Changing a nanobody one variant at a time against a cyanobacterial DUF4327 protein

A tryptophan set among acidic residues, close to the end of the chain, is the most distinctive feature of the site discussed here. It belongs to a DUF4327 domain-containing protein from Cyanophyceae, and the sequence used may be just one domain of that protein.

The target sequence was: MTQQVIHPMVKLQRNVQSLVDSQIIKPTDSIWKIALLYGDEWQHWKRELADFGFTMQDPVKELLAVEGWDEE

The starting binder, a nanobody of 120 residues, was: QVQLVESGGGLVQAGGSLRLSCAASGSVFRLGKMGWYRQAPGKQREVVATSIRGGTPTYADSVKGRFTISRDNDKNTVDLQMNNLKPEDTADYYCRALILRPTRRIGTYWGQGTQVTVSS

Co-folded model of the target and the binder:
């Protein structure tokens, strides 16, 4: 039996896409707007985003456009 | 294809300085976390310094205050300024980077290494 582990950034992408679909944020908004919604958990996501080269000023649509994450 | 190419290694006297450079060649959309690692003969590879976009770099305790990592997002390079070098710094130095390619996929890349020898 083979199980696949979903990359944590895929989970973030799906949550952020839901926020866009619900019009709570826009694809052109900066990633900083996600921080305002996640509170204390944001420091973890901020570190993960920075590891992959995203900053708080980057638009949300660039995060949502990544199609593959580091799988080694 | 994307490759990391290190340069700047060589032979230097104790107390001297070297600057290592790592350049990403090929099509790069975005550089993520970058770092320098080293491996001395007979020892395991260890992290020396890491640089994240928009964050504070980290350093191994043994190099703190002597080495400085810096990145240039326009040139797609990461450098390691090594000051006050000691014989214990003798090692092969390797660059590592997370790179987002234009295909919208992120991967991990390693350079082939550059040798640093510090003589007493």
């Amino acid at each position: 039996m083979t199980q696949q582990v979903i990359h944590p950034m895929v989970k973030l992408q799906r949550n952020v896409q839901s926020l866009v679909d619900s019009q709570i944020i826009k694809p052109t908004d900066s990633i900083w707007k996600i921080a305002l919604l996640y509170g204390d958990e944001w420091q973890h996501w901020k570190r993960e985003l920075a590891d992959f080269g995203f900053t708080m000023q980057d638009p949300v649509k660039e995060l949502l456009a990544v199609e593959g994450w580091d799988e080694e | 294809q994307v490759q990391l190419v290190e340069s700047g290694g060589g032979l230097v006297q104790a107390g001297g300085s070297l600057r290592l450079s790592c350049a990403a060649s090929g099509s790069v959309f975005r550089l993520g976390k970058m770092g320098w690692y080293r491996q001395a003969p007979g020892k395991q590879r260890e992290v020396v310094a890491t640089s994240i976009r928009g964050g504070t770099p980290t350093y191994a305790d043994s190099v703190k205050g002597r080495f400085t990592i810096s990145r240039d997002n326009d040139k797609n390079t990461v450098d390691l300024q090594m000051n006050n070098l000691k014989p214990e710094d003798t090692a092969d130095y390797y660059c590592r980077a997370l790179i987002l390619r234009p295909t919208r996929r992120i991967g991990t890349y390693w350079g082939q290494g550059t040798q640093v020898t510090v003589s007493s």

Residues are numbered sequentially along each chain, not by an antibody scheme. Every statement about binding rests on a computed assessment of a predicted structure, and nothing was measured.

That tryptophan, Trp69, lay in a loop running from Val66 to Glu72. The site also included Ala50, Asp51, Phe52, Glu62 and Ala65 in helices, and Gly53, Phe54, Thr55 and Asp58 in a loop. A script chose the changes, and each variant was built on and compared with the best design so far, which I call the reference. The first reference was the starting nanobody, which could not be placed on the target with any confidence.

The first variant combined R30P in CDR1 with R104L in CDR3, and it was predicted to bind worse. Neither it nor the reference had a reliable pose, so there were no contacts to explain the result. Both changes removed a positive charge, and proline also restricts the backbone, but their effects could not be separated. The starting design remained the reference.

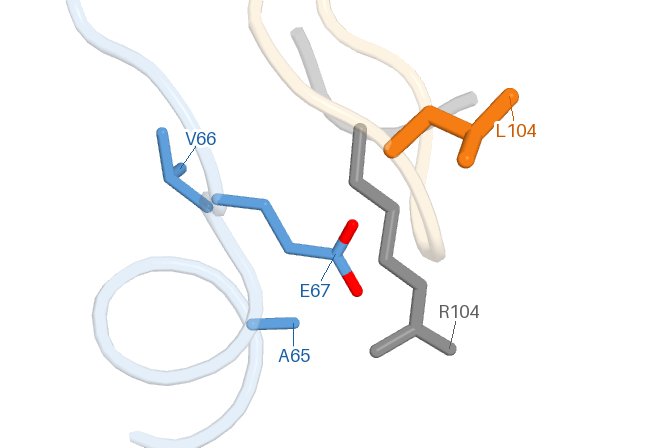
R104L is shown near target Ala65, Val66 and Glu67, with the old side chain in gray, the new one in orange and target residues in blue. Each close-up shows one of several predicted models, with close polar atoms joined by dashes; the text follows the consensus of the predictions, so the two can differ.

L98H, in CDR3, left predicted binding about the same. Swapping a hydrophobic side chain for a more polar ring still gave no trustworthy placement on the target, and the change was not kept.

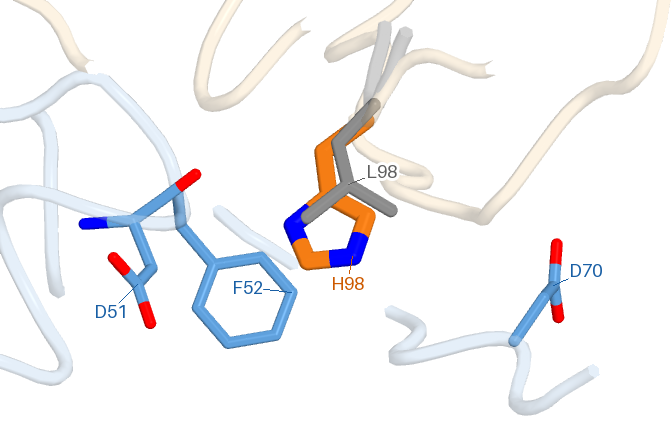
L98H is shown with target Asp51, Phe52 and Asp70.

With R104L alone, the nanobody was predicted to bind better, and a pose emerged. The binder's Leu104 rested against target Ala65 and Glu67, and its backbone hydrogen-bonded to the backbone of Glu67 and Gly68. Arginine might seem the natural choice beside a glutamate, but a compact hydrophobic side chain may have let CDR3 lie more closely along this loop. The result also pointed to R30P as the liability in the first variant. R104L was carried forward.

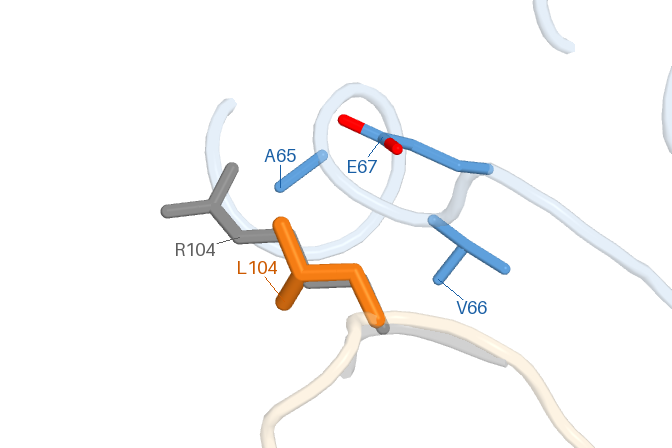
R104L is shown beside target Ala65, Val66 and Glu67.

Next came F29R in CDR1 and R53V in CDR2, a pair predicted to bind far more tightly. The binder's Phe29 had made no consistent contact, whereas Arg29 formed a salt bridge with target Glu62. At binder position 53, valine gave up arginine's hydrogen bond to the backbone of target Gly53 but still packed against Gly53 and Thr55. The new charge pair and the shorter, less flexible side chain were both plausible contributors, though neither was tested alone. This variant became the reference.

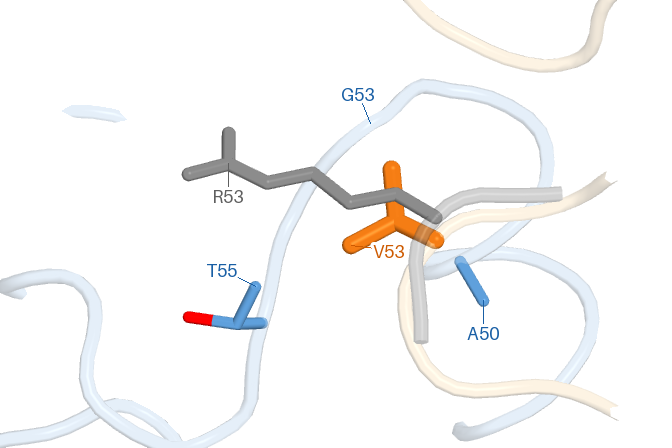
R53V is shown with target Ala50, Gly53 and Thr55.

R29W together with I106V was predicted to bind worse. Tryptophan lost the salt bridge to target Glu62 and found no lasting contact in its place. In CDR3, the binder's Ile106 had packed against target Phe52, Val66 and Trp69. Valine, one carbon smaller, kept the aromatic neighbours and the backbone hydrogen bonds to Gly68 and Asp70 but no longer reached Val66. The binder's Val53 also lost touch with Thr55. Poorer filling of the hydrophobic patch was one possible cause among these, and both changes were dropped.

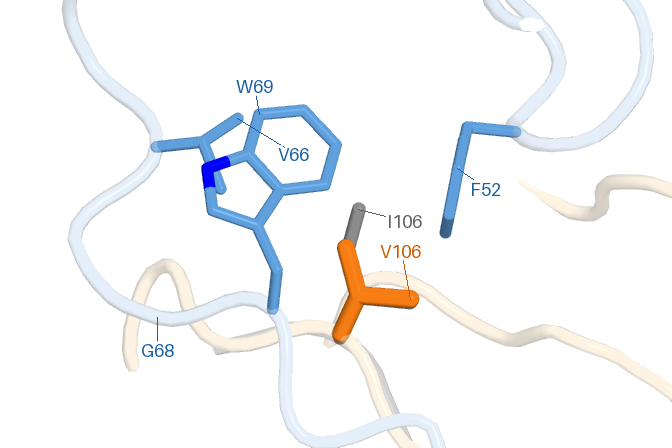
I106V is shown among target Phe52, Val66, Gly68 and Trp69.

A variant with R30E, K33T and G107L was predicted to bind far worse, and it had no dependable pose. In the reference, the binder's Arg30 formed salt bridges with target Asp58 and Glu62, packed on Gly53 and Phe54, and hydrogen-bonded to the Gly53 backbone. Lys33 lay against target Asp51 with a hydrogen bond between their backbones, while Gly107 had no regular partner. Putting a glutamate next to those carboxylates was probably repulsive, although the other changes could have shared the blame. None was kept.

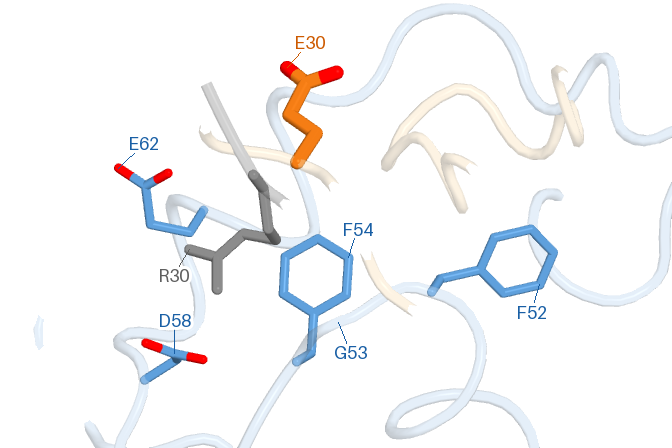
R30E is shown with target Phe52, Gly53, Phe54, Asp58 and Glu62, with the variant superimposed on the earlier design's pose.

The single change L104G gave a design predicted to bind more weakly. Glycine preserved the backbone hydrogen bonds to target Glu67 and Gly68 but lost leucine's packing against Glu67. This suggested that the side chain mattered in its own right, either by covering target surface or by keeping the loop less flexible than glycine would. Leu104 stayed.

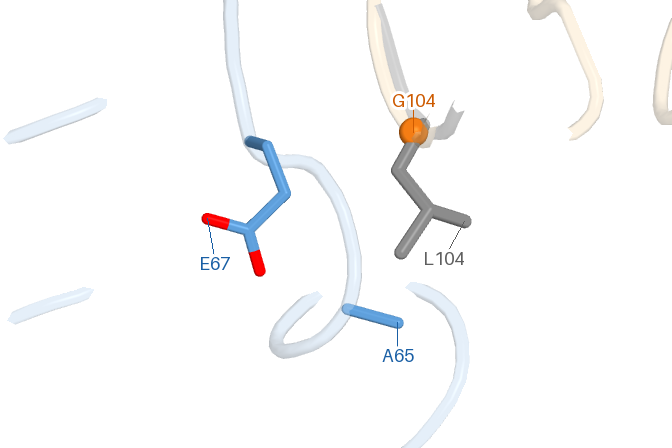
L104G is shown beside target Ala65 and Glu67.

Predicted binding was far worse for G32R, L100M and T103N together, and the model could no longer settle on a pose. The binder's Gly32 had only grazed target Asp51, Phe52 and Gly53, Leu100 had packed on Val66, and Thr103 had brushed Glu67. A glycine so near the target may leave no room for an arginine, even with an aspartate close by. With three changes at once that remained a guess, and the reference stood.

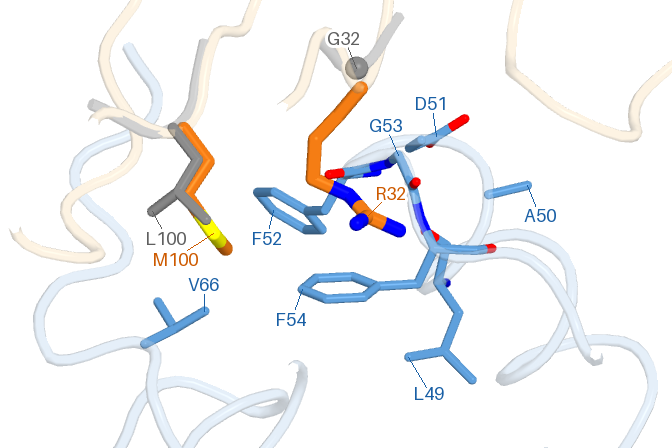
G32R and L100M are shown with target Leu49 through Phe54 and Val66, with the variant overlaid on the earlier design's pose.

The combination of R30L, G107Y and T108H was also predicted to bind far worse, again without a credible pose. Leucine at binder position 30 could not reproduce arginine's salt bridges to target Asp58 and Glu62 or its side-chain hydrogen bonding. Meanwhile, rings replaced the binder's Gly107, which had no stable contact, and Thr108, which had rested on target Glu72. Lost charge pairing, a crowded CDR3 or both could have been responsible, and the variant was discarded.

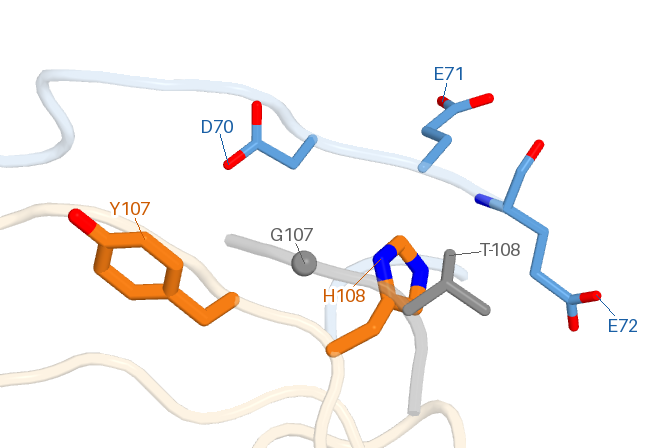
T108H and G107Y are shown near target Asp70, Glu71 and Glu72.

G32N, I106S and T108A made a nanobody predicted to bind far more weakly, with no reliable placement. Serine is too small and polar to stand in for the binder's Ile106 against target Phe52, Val66 and Trp69. Asparagine added bulk where Gly32 had skimmed the target, and alanine shortened the side chain that had touched Glu72. Any of these might have unsettled the complex, so the reference was unchanged.

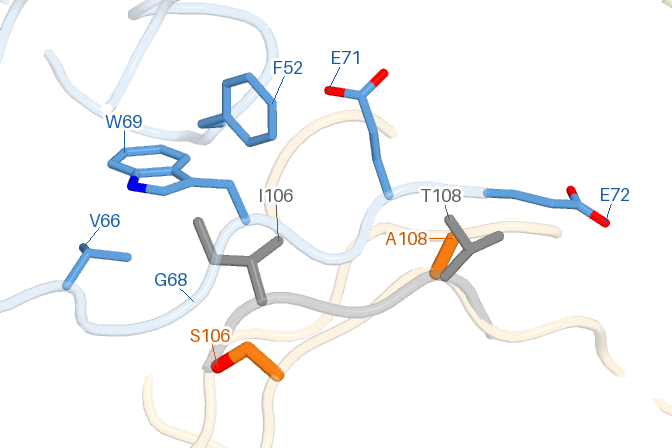
I106S and T108A are shown with target Phe52, Val66, Gly68, Trp69, Glu71 and Glu72, with the variant placed on the earlier design's pose.

The variant carrying I52S, L98R and I106F was predicted to bind better. In CDR2, the binder's Ser52 kept isoleucine's contact with target Ala50 and added a hydrogen bond to Asp51. Arg98 packed on target Phe52, as leucine had. Phe106 retained Phe52, Val66 and Trp69 and reached Phe54 as well, keeping the backbone hydrogen bond to Gly68 while losing the one to Asp70. An aromatic ring among aromatic residues and a hydroxyl beside a carboxylate both made chemical sense, but the gain belonged to the set. All three changes entered the new reference.

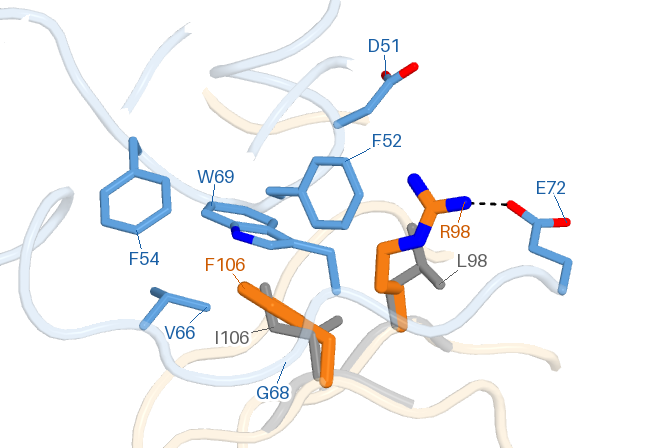
I106F and L98R are shown with target Asp51, Phe52, Phe54, Val66, Gly68, Trp69 and Glu72.

S52R with R101K made little difference to predicted binding. The binder's Arg52 packed against target Asp51 and formed a salt bridge with it, replacing serine's hydrogen bond and giving up the contact with Ala50. That looked like an even trade. Neither arginine nor lysine at binder position 101 engaged the target consistently, and the reference was retained.

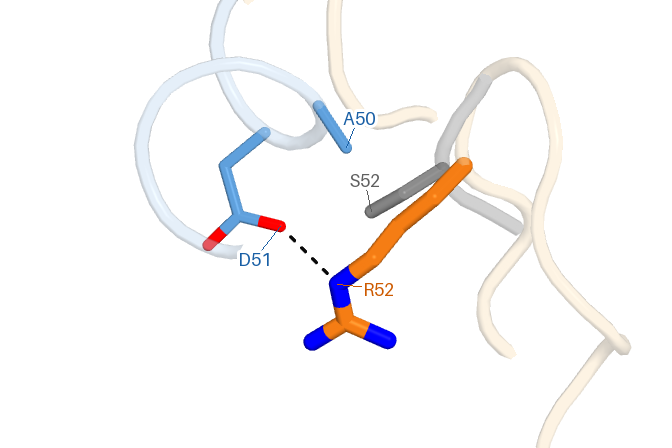
S52R is shown beside target Ala50 and Asp51.

For R29Y and R96E, predicted binding was again about level with the reference. Tyrosine lost the salt bridge to target Glu62, binder position 96 had no persistent contact before or after, and the binder's Arg105 picked up packing against Glu71. Unless that new contact compensated, the Arg29 salt bridge was worth less than it looked, a reason not to credit it alone for the earlier gain. Neither change was adopted.

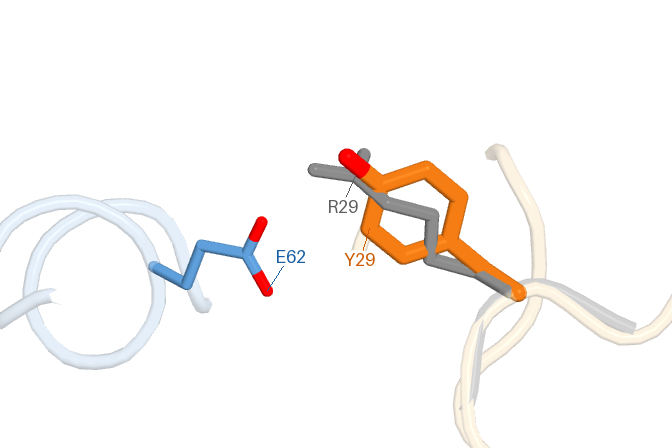
R29Y is shown with target Glu62.

R30H paired with F106M was predicted to bind more weakly. The binder's His30 still packed on target Gly53 and Phe54, and hydrogen-bonded to the backbone of Phe52 instead of Gly53, but the salt bridges to Asp58 and Glu62 were gone. Met106 kept the aromatic contacts and regained the backbone bond to Asp70, yet missed Val66. CDR2 loosened too, with Ser52 and Val53 leaving target Ala50 and Val53 leaving Thr55. The shorter, mostly uncharged histidine and the more flexible methionine could each have contributed, and neither was kept.

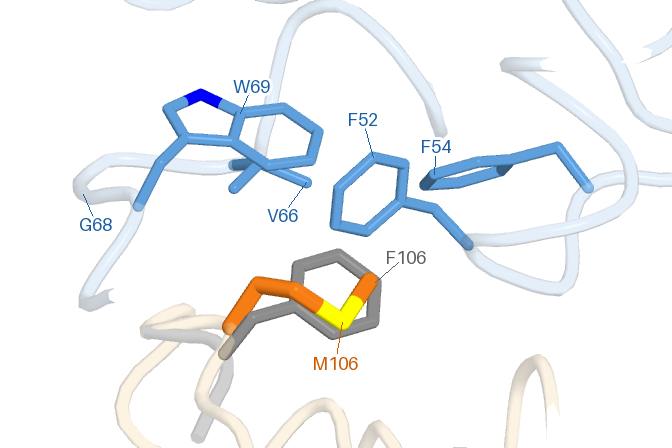
F106M is shown among target Phe52, Phe54, Val66, Gly68 and Trp69.

V53T on its own was predicted to bind about as well as the reference. The binder's Val53 had packed against target Ala50, Gly53, Phe54 and Thr55, with a backbone hydrogen bond to Ala50. Threonine kept that bond but packed only on Gly53. Since the two side chains have similar shapes, size and backbone placement may have mattered more here than the extra packing. Valine stayed.

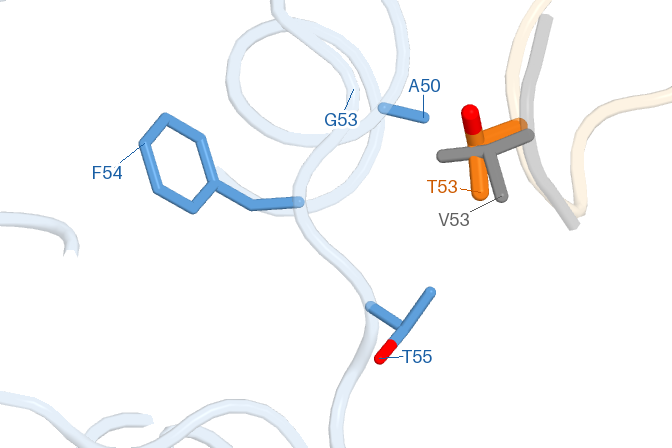
V53T is shown with target Ala50, Gly53, Phe54 and Thr55.

When V53I was combined with F106N, the design was predicted to bind far worse. The binder's Asn106 held on to target Phe52 and the backbone bond to Gly68 but lost Phe54, Val66 and Trp69. The larger Ile53 still touched Ala50, Gly53 and Thr55, but lost Phe54 and the backbone bond to Ala50. A small polar amide in the hydrophobic patch seemed the likelier problem, though the slip in CDR2 could also have counted. Both changes were rejected.

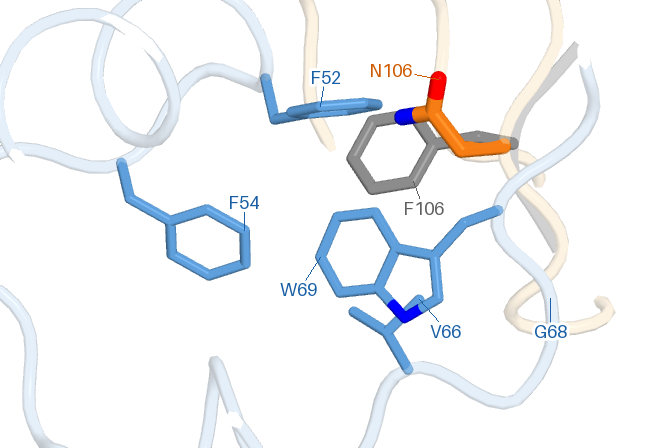
F106N is shown among target Phe52, Phe54, Val66, Gly68 and Trp69.

R30D and S52G produced a variant predicted to bind far more weakly, for which no convincing pose was found. Aspartate put a negative charge where the binder's Arg30 had paired with target Asp58 and Glu62, and glycine removed the hydroxyl available to bond with Asp51. Charge repulsion would fit the earlier result with glutamate at position 30, although neither acid was tested alone. The reference was kept.

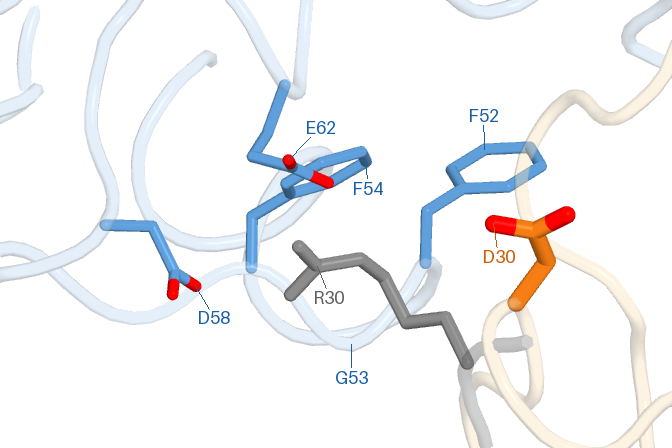
R30D is shown with target Phe52, Gly53, Phe54, Asp58 and Glu62, with the variant superimposed on the earlier design's pose.

The best design overall was therefore the one carrying F29R, I52S, R53V, L98R, R104L and I106F. It was predicted to bind far better than the starting nanobody, although confidence in its modelled interface was only moderate.

Its sequence was: QVQLVESGGGLVQAGGSLRLSCAASGSVRRLGKMGWYRQAPGKQREVVATSSVGGTPTYADSVKGRFTISRDNDKNTVDLQMNNLKPEDTADYYCRARILRPTLRFGTYWGQGTQVTVSS

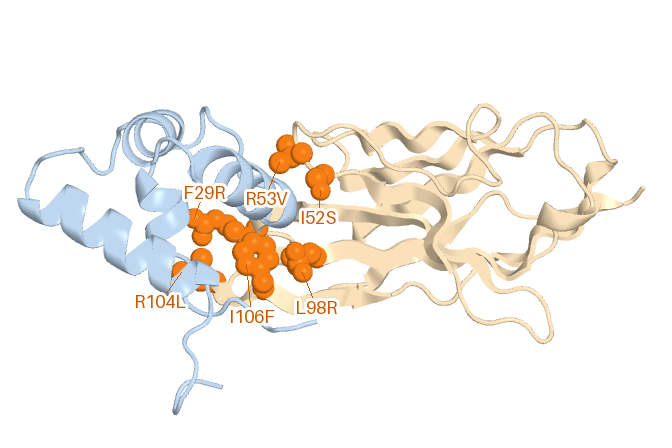
The whole final complex is shown with the target in pale blue, the binder in pale orange and the side chains that differ from the start as orange spheres.

For this target, the predictions favored a binder that covered the hydrophobic patch and answered the nearby acids. At binder position 106, that meant a large hydrophobic side chain, with phenylalanine spanning target Phe52, Phe54, Val66 and Trp69. At position 30 it meant arginine, reaching Asp58 and Glu62 while lying across Gly53 and Phe54. Leucine was preferred to both arginine and glycine at 104, where the backbone paired with target Glu67 and Gly68. Around these, the binder's Arg98 rested on Phe52, Leu100 on Val66, Arg105 on Glu67 and Gly68, and Lys33 on Asp51. There was more freedom at binder position 53, which took valine or threonine, at 52, which took serine or arginine facing Asp51, and at 29, where the salt bridge appeared dispensable.

The predictions argued against replacing the binder's Arg30, especially with an acid, against small or polar residues at 106, and against adding bulk at Gly32 or Gly107. Those warnings all came from variants with several changes, so they were less certain than the preference for leucine at 104.